# Side-chain substitutions in a minibinder against tryptophan synthase subunit beta

A binder at this site had to cover a largely helical, hydrophobic surface while accommodating the charged groups around it. The target, tryptophan synthase subunit beta from Cellvibrio (possibly a single domain of the protein), presented leucines and valines bordered by acidic and basic residues. The starting design, an 80-residue minibinder, met this surface with its second and third helices.

Target sequence: MVYVERDQQQRLLRVSYEPFEGMNEVLAIESPELHDWLKTKEEVKARLDSLNSSDLELVRVLEDVVIVLVDRGVIQYTDLPEAARTKLDQRAIARADLEGLTHEVDVKP

Starting binder sequence: SNVEEEIKEILEDFDKEFKVEANESQLEIIEELIEILKAILEIISKEPDPEEKEEKFRIFKELLLILIENVREIVRRENQ

Backbone model:
Amino acid sequence: MVYVERDQQQRLLRVSYEPFEGMNEVLAIESPELHDWLKTKEEVKARLDSLNSSDLELVRVLEDVVIVLVDRGVIQYTDLPEAARTKLDQRAIARADLEGLTHEVDVKP
Amino acid sequence: SNVEEEIKEILEDFDKEFKVEANESQLEIIEELIEILKAILEIISKEPDPEEKEEKFRIFKELLLILIENVREIVRRENQ
């Protein structure tokens, strides 16, 4: 499960694997909304990763492999061993936590 | 199948390439990626329909080659 904060428009504002102040909802880690939110943040993240270490870029490559394979029906996410699913979920949440520090970049007029 | 054997060779070469070129932090992440890719290979190998299995391996191979090139570019850019 992940802990979330929604804005007044019910959009996901912040996501964390750990409880945090300001959280107002809990989502399942396999939630379609969480996965869509992470995909939307990828463009902003890619801009920031060009300023950050290659470690963040390598983490994104890990996540993208599985997402594409699931989307194309090659595997189901639940086919992965539990250890692999846990690592992928933790890395996706860790990226989302980092984006909480860069949320003003995502705000548009 | 021939595609399955090609994928095994690609993963082996990937593993060897980055043990020399990647720094410690990158290598840790790359090793996790390789373990996940091997798990995916195992999942596809259990597909009972041989035509479906071959198609899934073909798709996996295409994505794997793109992934390895992306990893190579990232590592090369960092370690200049």

All structures, and every gain, loss or neutral effect described here, were computational estimates rather than measurements. Each trial was compared with the parent sequence, meaning the best design up to that point. Mutations always refer to the binder.

## Trial 1

After p.Ile29Val/p.Leu33Ile/p.Ile66Lys, predicted binding improved. On helix 2, Val29 kept its predecessor's contacts with target Asp55 and Leu58, while Ile33 reached target Leu58 in addition to Leu62. Position 66, on helix 3, had no stable target contact in either form. Fuller coverage of the leucines may have helped, although no mutation was isolated. All three entered the parent sequence.

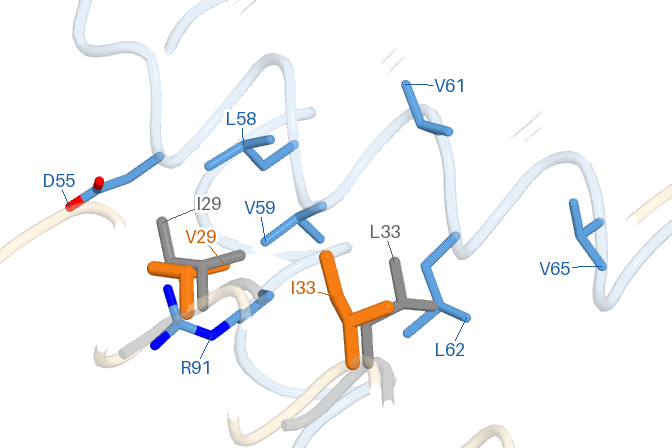
Binder p.Ile29Val/p.Leu33Ile near target Asp55, Leu58 and Leu62, with old side chains gray, new ones orange and target residues blue. Only one of the repeated predictions is pictured each time, with dashes for its possible hydrogen bonds; the description keeps to bonds found in a majority of the models.

## Trial 2

Modeling suggested that, upon p.Ile40Phe/p.Ile59Ser/p.Phe60Trp, the binder lost much of its affinity. No reliable complex was predicted. In the parent, binder Ile40 and Phe60 both met target Leu69, and Ile59 lay against target Arg72 and Val74. Enlarging two side chains around one leucine may have crowded it, while serine offered little nonpolar surface.

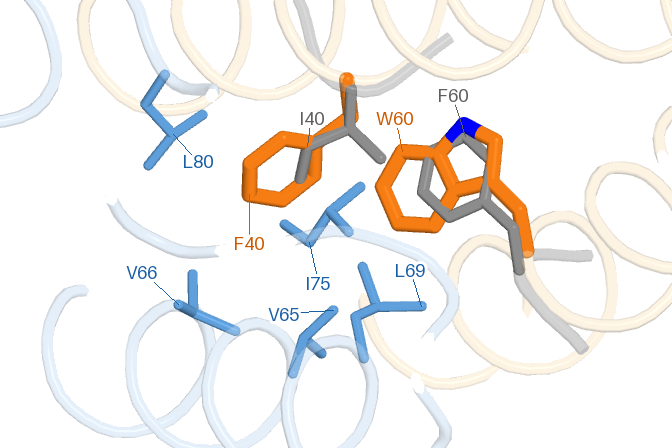
Binder p.Ile40Phe/p.Phe60Trp with target Val65, Leu69 and Ile75.

## Trial 3

The p.Ile59Val/p.Val71Ala change seemed to do little to predicted binding. Val59 still touched target Val74 but no longer Arg72. Ala71 only grazed target Leu58, which gained a contact from binder Ile30. These helix 3 positions apparently tolerated modest trimming, and the parent sequence was retained.

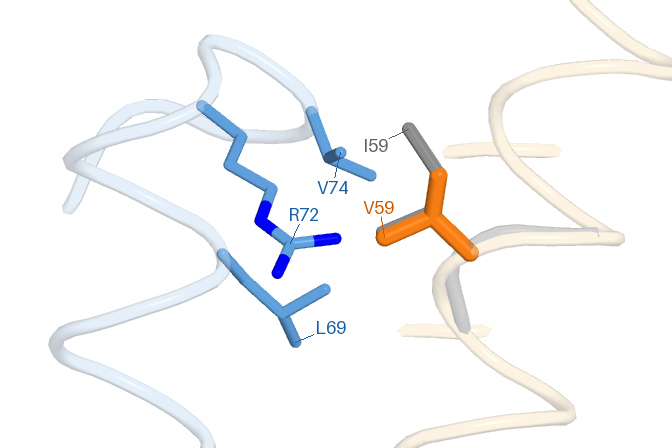
Binder p.Ile59Val with target Leu69, Arg72 and Val74.

## Trial 4

Computed binding after p.Ile33Arg/p.Lys56Leu/p.Val71Phe was greatly reduced, and the binder could not be placed with confidence. Ile33 and Val71 had both contacted target Leu58, and Lys56 had rested on target Val74. A long cation and an aromatic ring may have been too much to accommodate around Leu58.

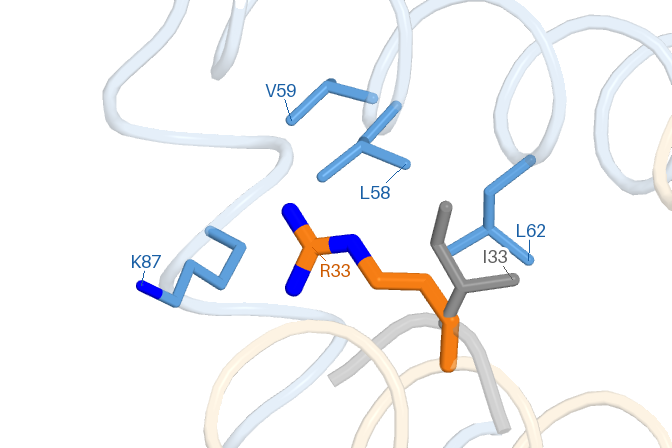
Binder p.Ile33Arg with target Leu58, Val59, Leu62 and Lys87.

## Trial 5

Modeling suggested that, upon p.Ile33Asn/p.Ile36Val, the binder gained affinity. Asn33 stayed against target Leu62 and formed hydrogen bonds to the target's Leu58 backbone and Arg91. An amide can both donate and accept hydrogen bonds, which plausibly suited this border between nonpolar and charged surface.

Val36 kept target Leu62 and Ala84 but gave up Leu88. Binder Val29, Ile30 and Leu37 gained contacts with target Val59, Leu58 and Leu62, respectively, suggesting a closer fit of helix 2. Both mutations were carried forward.

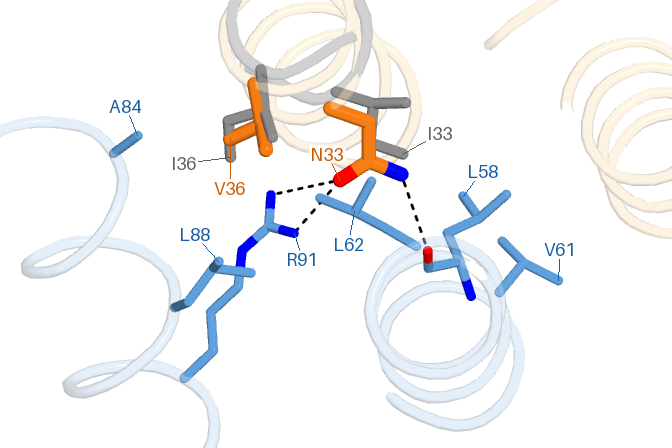
Binder p.Ile33Asn/p.Ile36Val with target Leu58, Leu62, Ala84 and Arg91.

## Trial 6

The p.Asn33Lys/p.Val36Asp/p.Ala39Thr change appeared to hurt badly in the model. Lys33 lost both of the asparagine's hydrogen bonds and brought a positive charge near target Arg91. Asp36 abandoned target Leu62 and Ala84, a poor setting for a carboxylate, whereas Thr39 preserved the contact with target Pro81. Charge repulsion and lost packing probably both contributed.

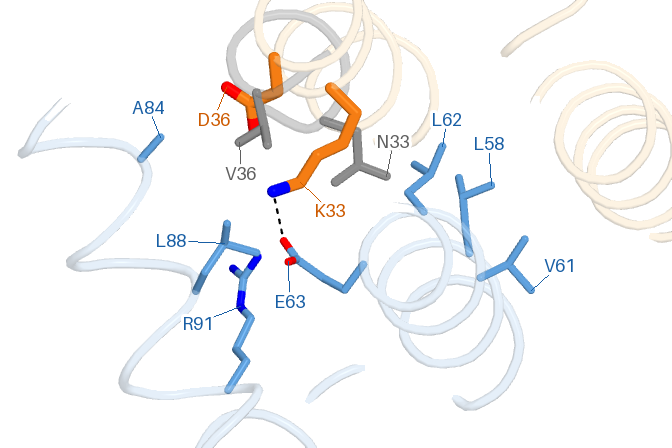
Binder p.Asn33Lys/p.Val36Asp with target Leu62, Glu63, Ala84 and Arg91.

## Trial 7

Predicted binding after p.Glu32Pro/p.Glu35Ala/p.Lys56Gln fell sharply. The salt bridges from binder Glu32 to target Arg91 and from binder Glu35 to target Lys87 disappeared, as did the hydrogen bond from binder Gln26 to target Ser54. Gln56 still touched target Val74. Besides leaving the basic patch without acidic partners, the mutations introduced a proline that may have distorted helix 2.

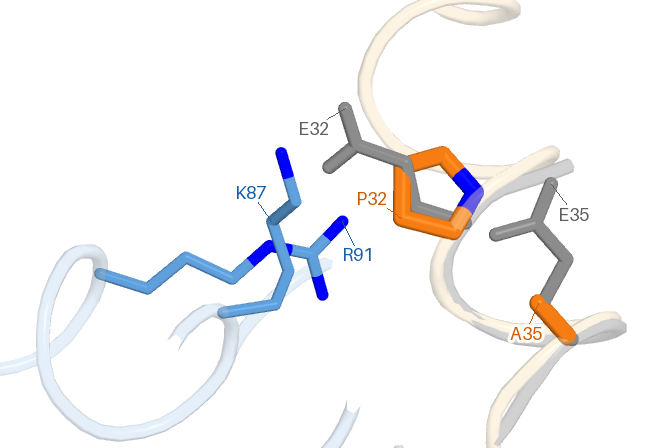
Binder p.Glu32Pro/p.Glu35Ala with target Lys87 and Arg91.

## Trial 8

Upon p.Ala39Pro/p.Ile43Trp/p.Val71Tyr, the modeled binder lost a great deal of affinity. Pro39 kept the contact with target Pro81. Trp43 hydrogen-bonded to target Asp79 but left Leu80, and Tyr71 bonded to the target's Leu58 backbone and reached Val61. The new bonds evidently did not compensate, perhaps because of the bulky rings or the proline within helix 2.

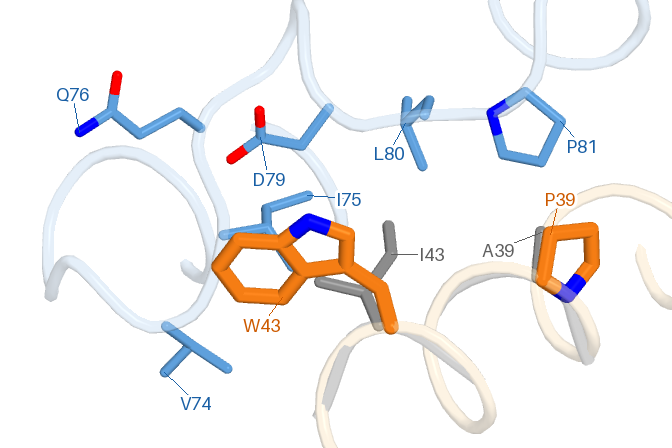
Binder p.Ile43Trp/p.Ala39Pro with target Ile75, Asp79, Leu80 and Pro81.

## Trial 9

The p.Glu32Arg/p.Asn33Pro/p.Ile74Arg change was predicted to be very damaging, and no dependable binding mode emerged. It reversed the charge facing target Arg91, replaced the hydrogen-bonding asparagine with a helix breaker, and put a cation where isoleucine had covered target Ser54, Glu57 and Leu58. Any of these could have been responsible.

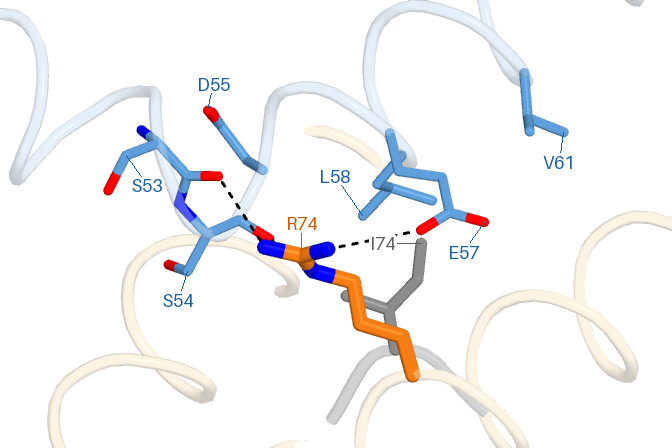
Binder p.Ile74Arg with target Ser54, Glu57 and Leu58.

## Trial 10

Computed binding after p.Leu11Phe/p.Asn70Asp was essentially unchanged. Position 11, on helix 1, had no persistent target contact before or after. Asp70 sat against target Val61, which the asparagine had only brushed, but gained no polar partner on the target. Neither mutation was adopted here.

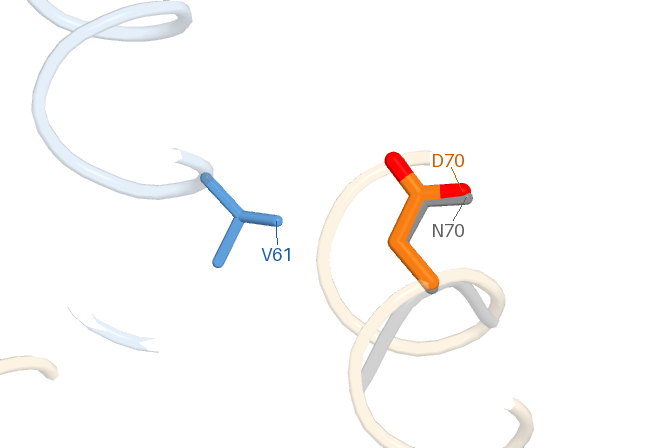
Binder p.Asn70Asp with target Val61.

## Trial 11

Modeling suggested that, upon p.Ile44Arg/p.Leu63Val/p.Leu67Val, affinity dropped steeply, with no credible complex. Binder Leu63 and Leu67 had together covered target Val61, Leu62, Val65, Val68 and Leu69. Valine, shorter and less favorable in helices, may have left this ridge underpacked. Arginine also replaced a nonpolar partner of target Val74.

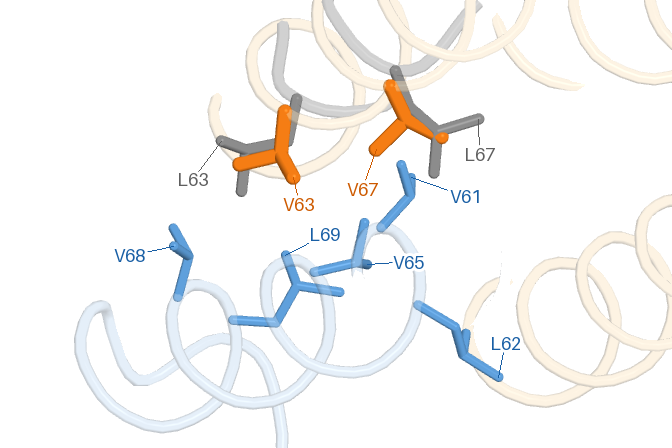
Binder p.Leu63Val/p.Leu67Val with target Val61, Leu62, Val65, Val68 and Leu69.

## Trial 12

The p.Glu5Asn/p.Lys8Arg/p.Asn33Ile change seemed to hurt predicted binding. Ile33 touched target Leu58 and Leu62, but the hydrogen bonds were gone, along with the contacts that binder Val29, Ile30 and Leu37 had gained in trial 5. Positions 5 and 8 had no lasting target contacts, so the asparagine's removal was the likeliest cause, although effects on helix 1 were not excluded.

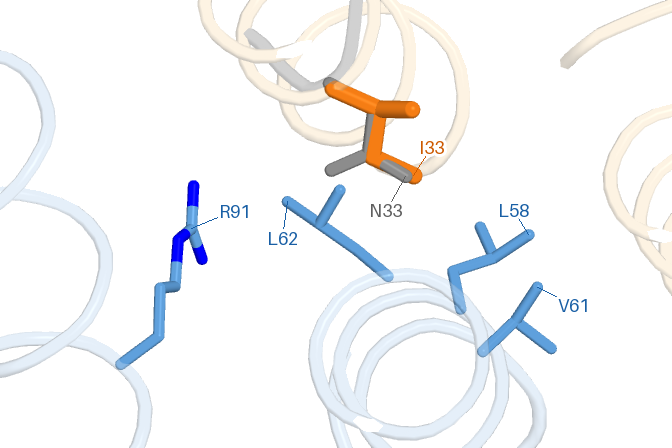
Binder p.Asn33Ile with target Leu58, Leu62 and Arg91.

## Trial 13

After p.Ile43Tyr/p.Ile59Met, predicted binding was reduced. Met59 preserved the contacts with target Arg72 and Val74. Tyr43, like the earlier tryptophan, kept target Ile75 and hydrogen-bonded to Asp79 but lost Leu80. That hydrogen bond may have been a poor exchange for nonpolar packing.

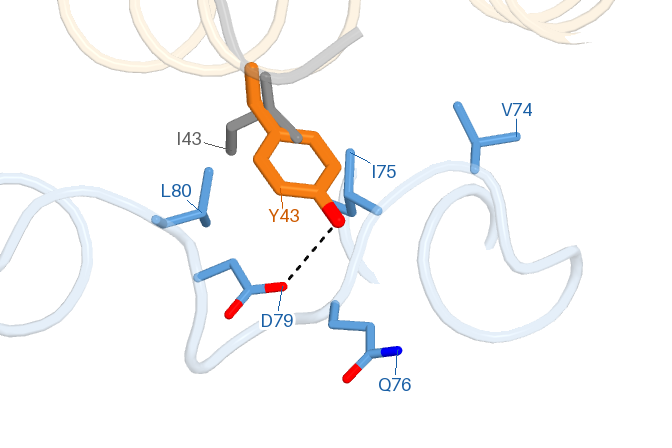
Binder p.Ile43Tyr with target Ile75, Asp79 and Leu80.

## Trial 14

Modeling suggested that, upon p.Asn70Asp/p.Val71Ser/p.Glu78Ala, the binder gained affinity. The new helix 3 residues touched the target only lightly: Asp70 at Val61, Ser71 at Leu58 and Val61, and Ala78 at Ser54. Meanwhile, binder Gln26 gained a backbone hydrogen bond with target Asp55.

Smaller side chains may have let this end of the binder settle, and removing Glu78 may have eased repulsion from the target's nearby acids. The direct contacts did not explain the gain, however. All three mutations joined the parent sequence.

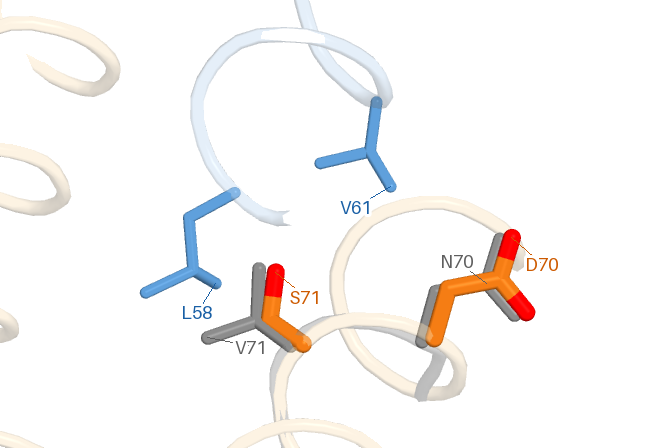
Binder p.Val71Ser/p.Asn70Asp with target Leu58 and Val61.

## Trial 15

The p.Val29Thr/p.Ile40Met/p.Ile74Met change appeared to weaken modeled binding. Met40 added a contact with target Val66, and Met74 traded target Ser54 for Val61. Thr29 lost contact with target Asp55, and binder Gln26 lost its backbone bond to that residue. Loosening around Asp55 may have outweighed the methionines' extra reach.

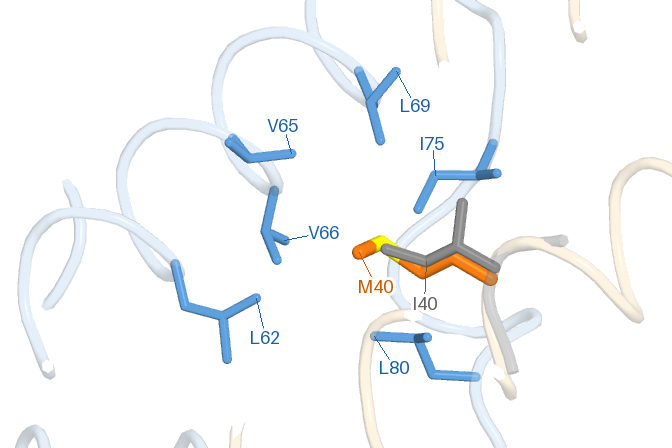
Binder p.Ile40Met with target Val66, Leu69 and Ile75.

## Trial 16

Computed binding after p.Ile43Met/p.Ile44Trp/p.Phe60Tyr declined. Met43 lost target Leu80, while Tyr60 remained on target Leu69. Trp44 spread beyond target Val74 onto Leu69 and Ile75, both of which binder Ile40 relinquished as it shifted to Leu80. The large ring seemed to displace existing packing instead of adding to it.

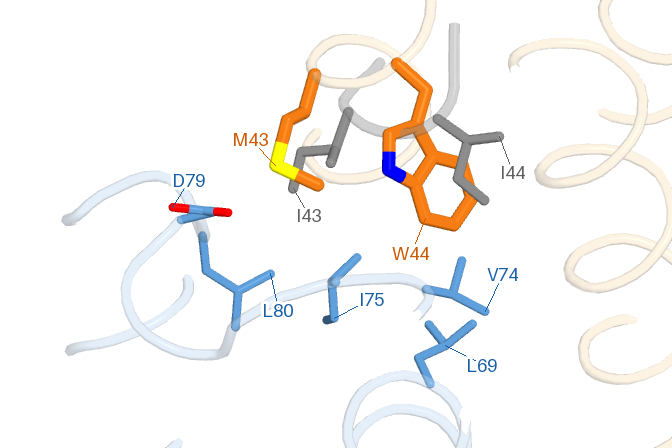
Binder p.Ile43Met/p.Ile44Trp with target Leu69, Val74, Ile75 and Leu80.

## Trial 17

Upon p.Ser25Ala/p.Lys56Gln/p.Phe60Leu, the modeled binder lost affinity. Ala25 lacked the hydroxyl that had bonded to target Asp55, and binder Gln26 also lost its backbone bond there. Leu60 scarcely reached target Leu69, whereas Gln56 stayed on target Val74. Weaker polar anchoring and thinner packing were both plausible causes.

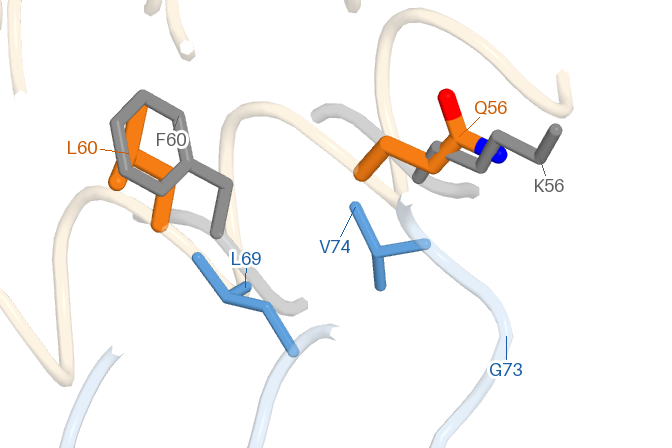
Binder p.Lys56Gln/p.Phe60Leu with target Leu69, Gly73 and Val74.

## Trial 18

The p.Val29Arg/p.Ile74Lys/p.Arg77Lys change was predicted to hurt. Arg29 formed a salt bridge with target Asp55, but left Val59 and approached the like-charged Arg91. Lys74 retained only target Glu57, and Lys77 failed to keep the arginine's salt bridge to that residue. Binder Gln26 again lost its backbone bond. Adding cations near the target's acids apparently did not repay these losses.

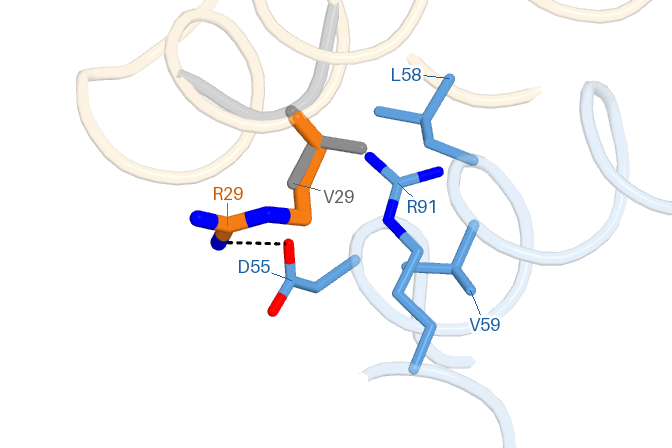
Binder p.Val29Arg with target Asp55, Leu58, Val59 and Arg91.

## Trial 19

Predicted binding after p.Ser25Pro/p.Glu32His/p.Lys56Arg was reduced. His32 touched target Lys87 but lacked the glutamate's salt bridges to Lys87 and Arg91. Hydrogen bonds were also lost from binder positions 25 and 26 to target Asp55, and from Asn33 to target Arg91. A new bond from Arg56 to the target's Val74 backbone seemed insufficient to offset this.

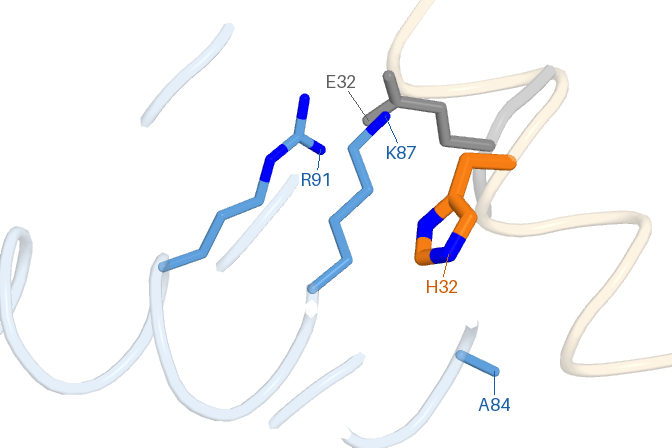
Binder p.Glu32His with target Ala84, Lys87 and Arg91.

## Final design and preferences of the site

The best design came from trial 14 and differed from the start by p.Ile29Val/p.Leu33Asn/p.Ile36Val/p.Ile66Lys/p.Asn70Asp/p.Val71Ser/p.Glu78Ala. It was predicted to bind far better than the starting design, with a confidently modeled interface.

Final binder sequence: SNVEEEIKEILEDFDKEFKVEANESQLEVIEENIEVLKAILEIISKEPDPEEKEEKFRIFKELLLKLIEDSREIVRRANQ

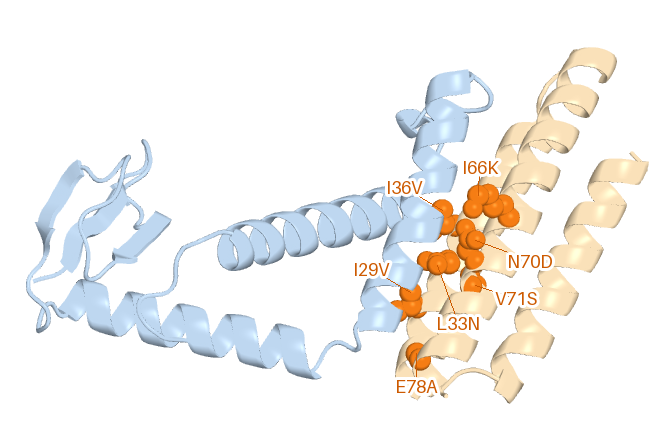
The whole final complex, with the target pale blue, the binder pale orange and side chains that differ from the start as orange spheres.

Because mutations were tested in groups, preferences at single positions remained inferences. The predictions favored a close-fitting nonpolar center. Binder Val29, Ile30, Val36, Leu37 and Ile74 covered the region around target Leu58 and Leu62, while Leu63 and Leu67 lay along the ridge from target Val61 to Leu69. Binder Ile40 and Phe60 met target Leu69, Ile44 and Ile59 met target Val74, and Ile43 reached target Ile75 and Leu80.

Around this center, the predictions favored specific polar partners: Ser25 and Gln26 for target Asp55 and Ser54, an acid at position 32 for target Lys87 and Arg91, and Arg77 for target Glu57. At position 33 they favored a compact amide linking the target's Leu58 backbone and Arg91, and at position 71 a small residue.

The combinations they disfavored included aromatic rings at binder positions 40, 43, 44 or 71, cations at 29, 32, 33 or 74, an acid at 36, shortened side chains at 63 and 67, and prolines in helix 2. A new hydrogen bond or salt bridge generally brought no predicted benefit when established contacts were lost with it.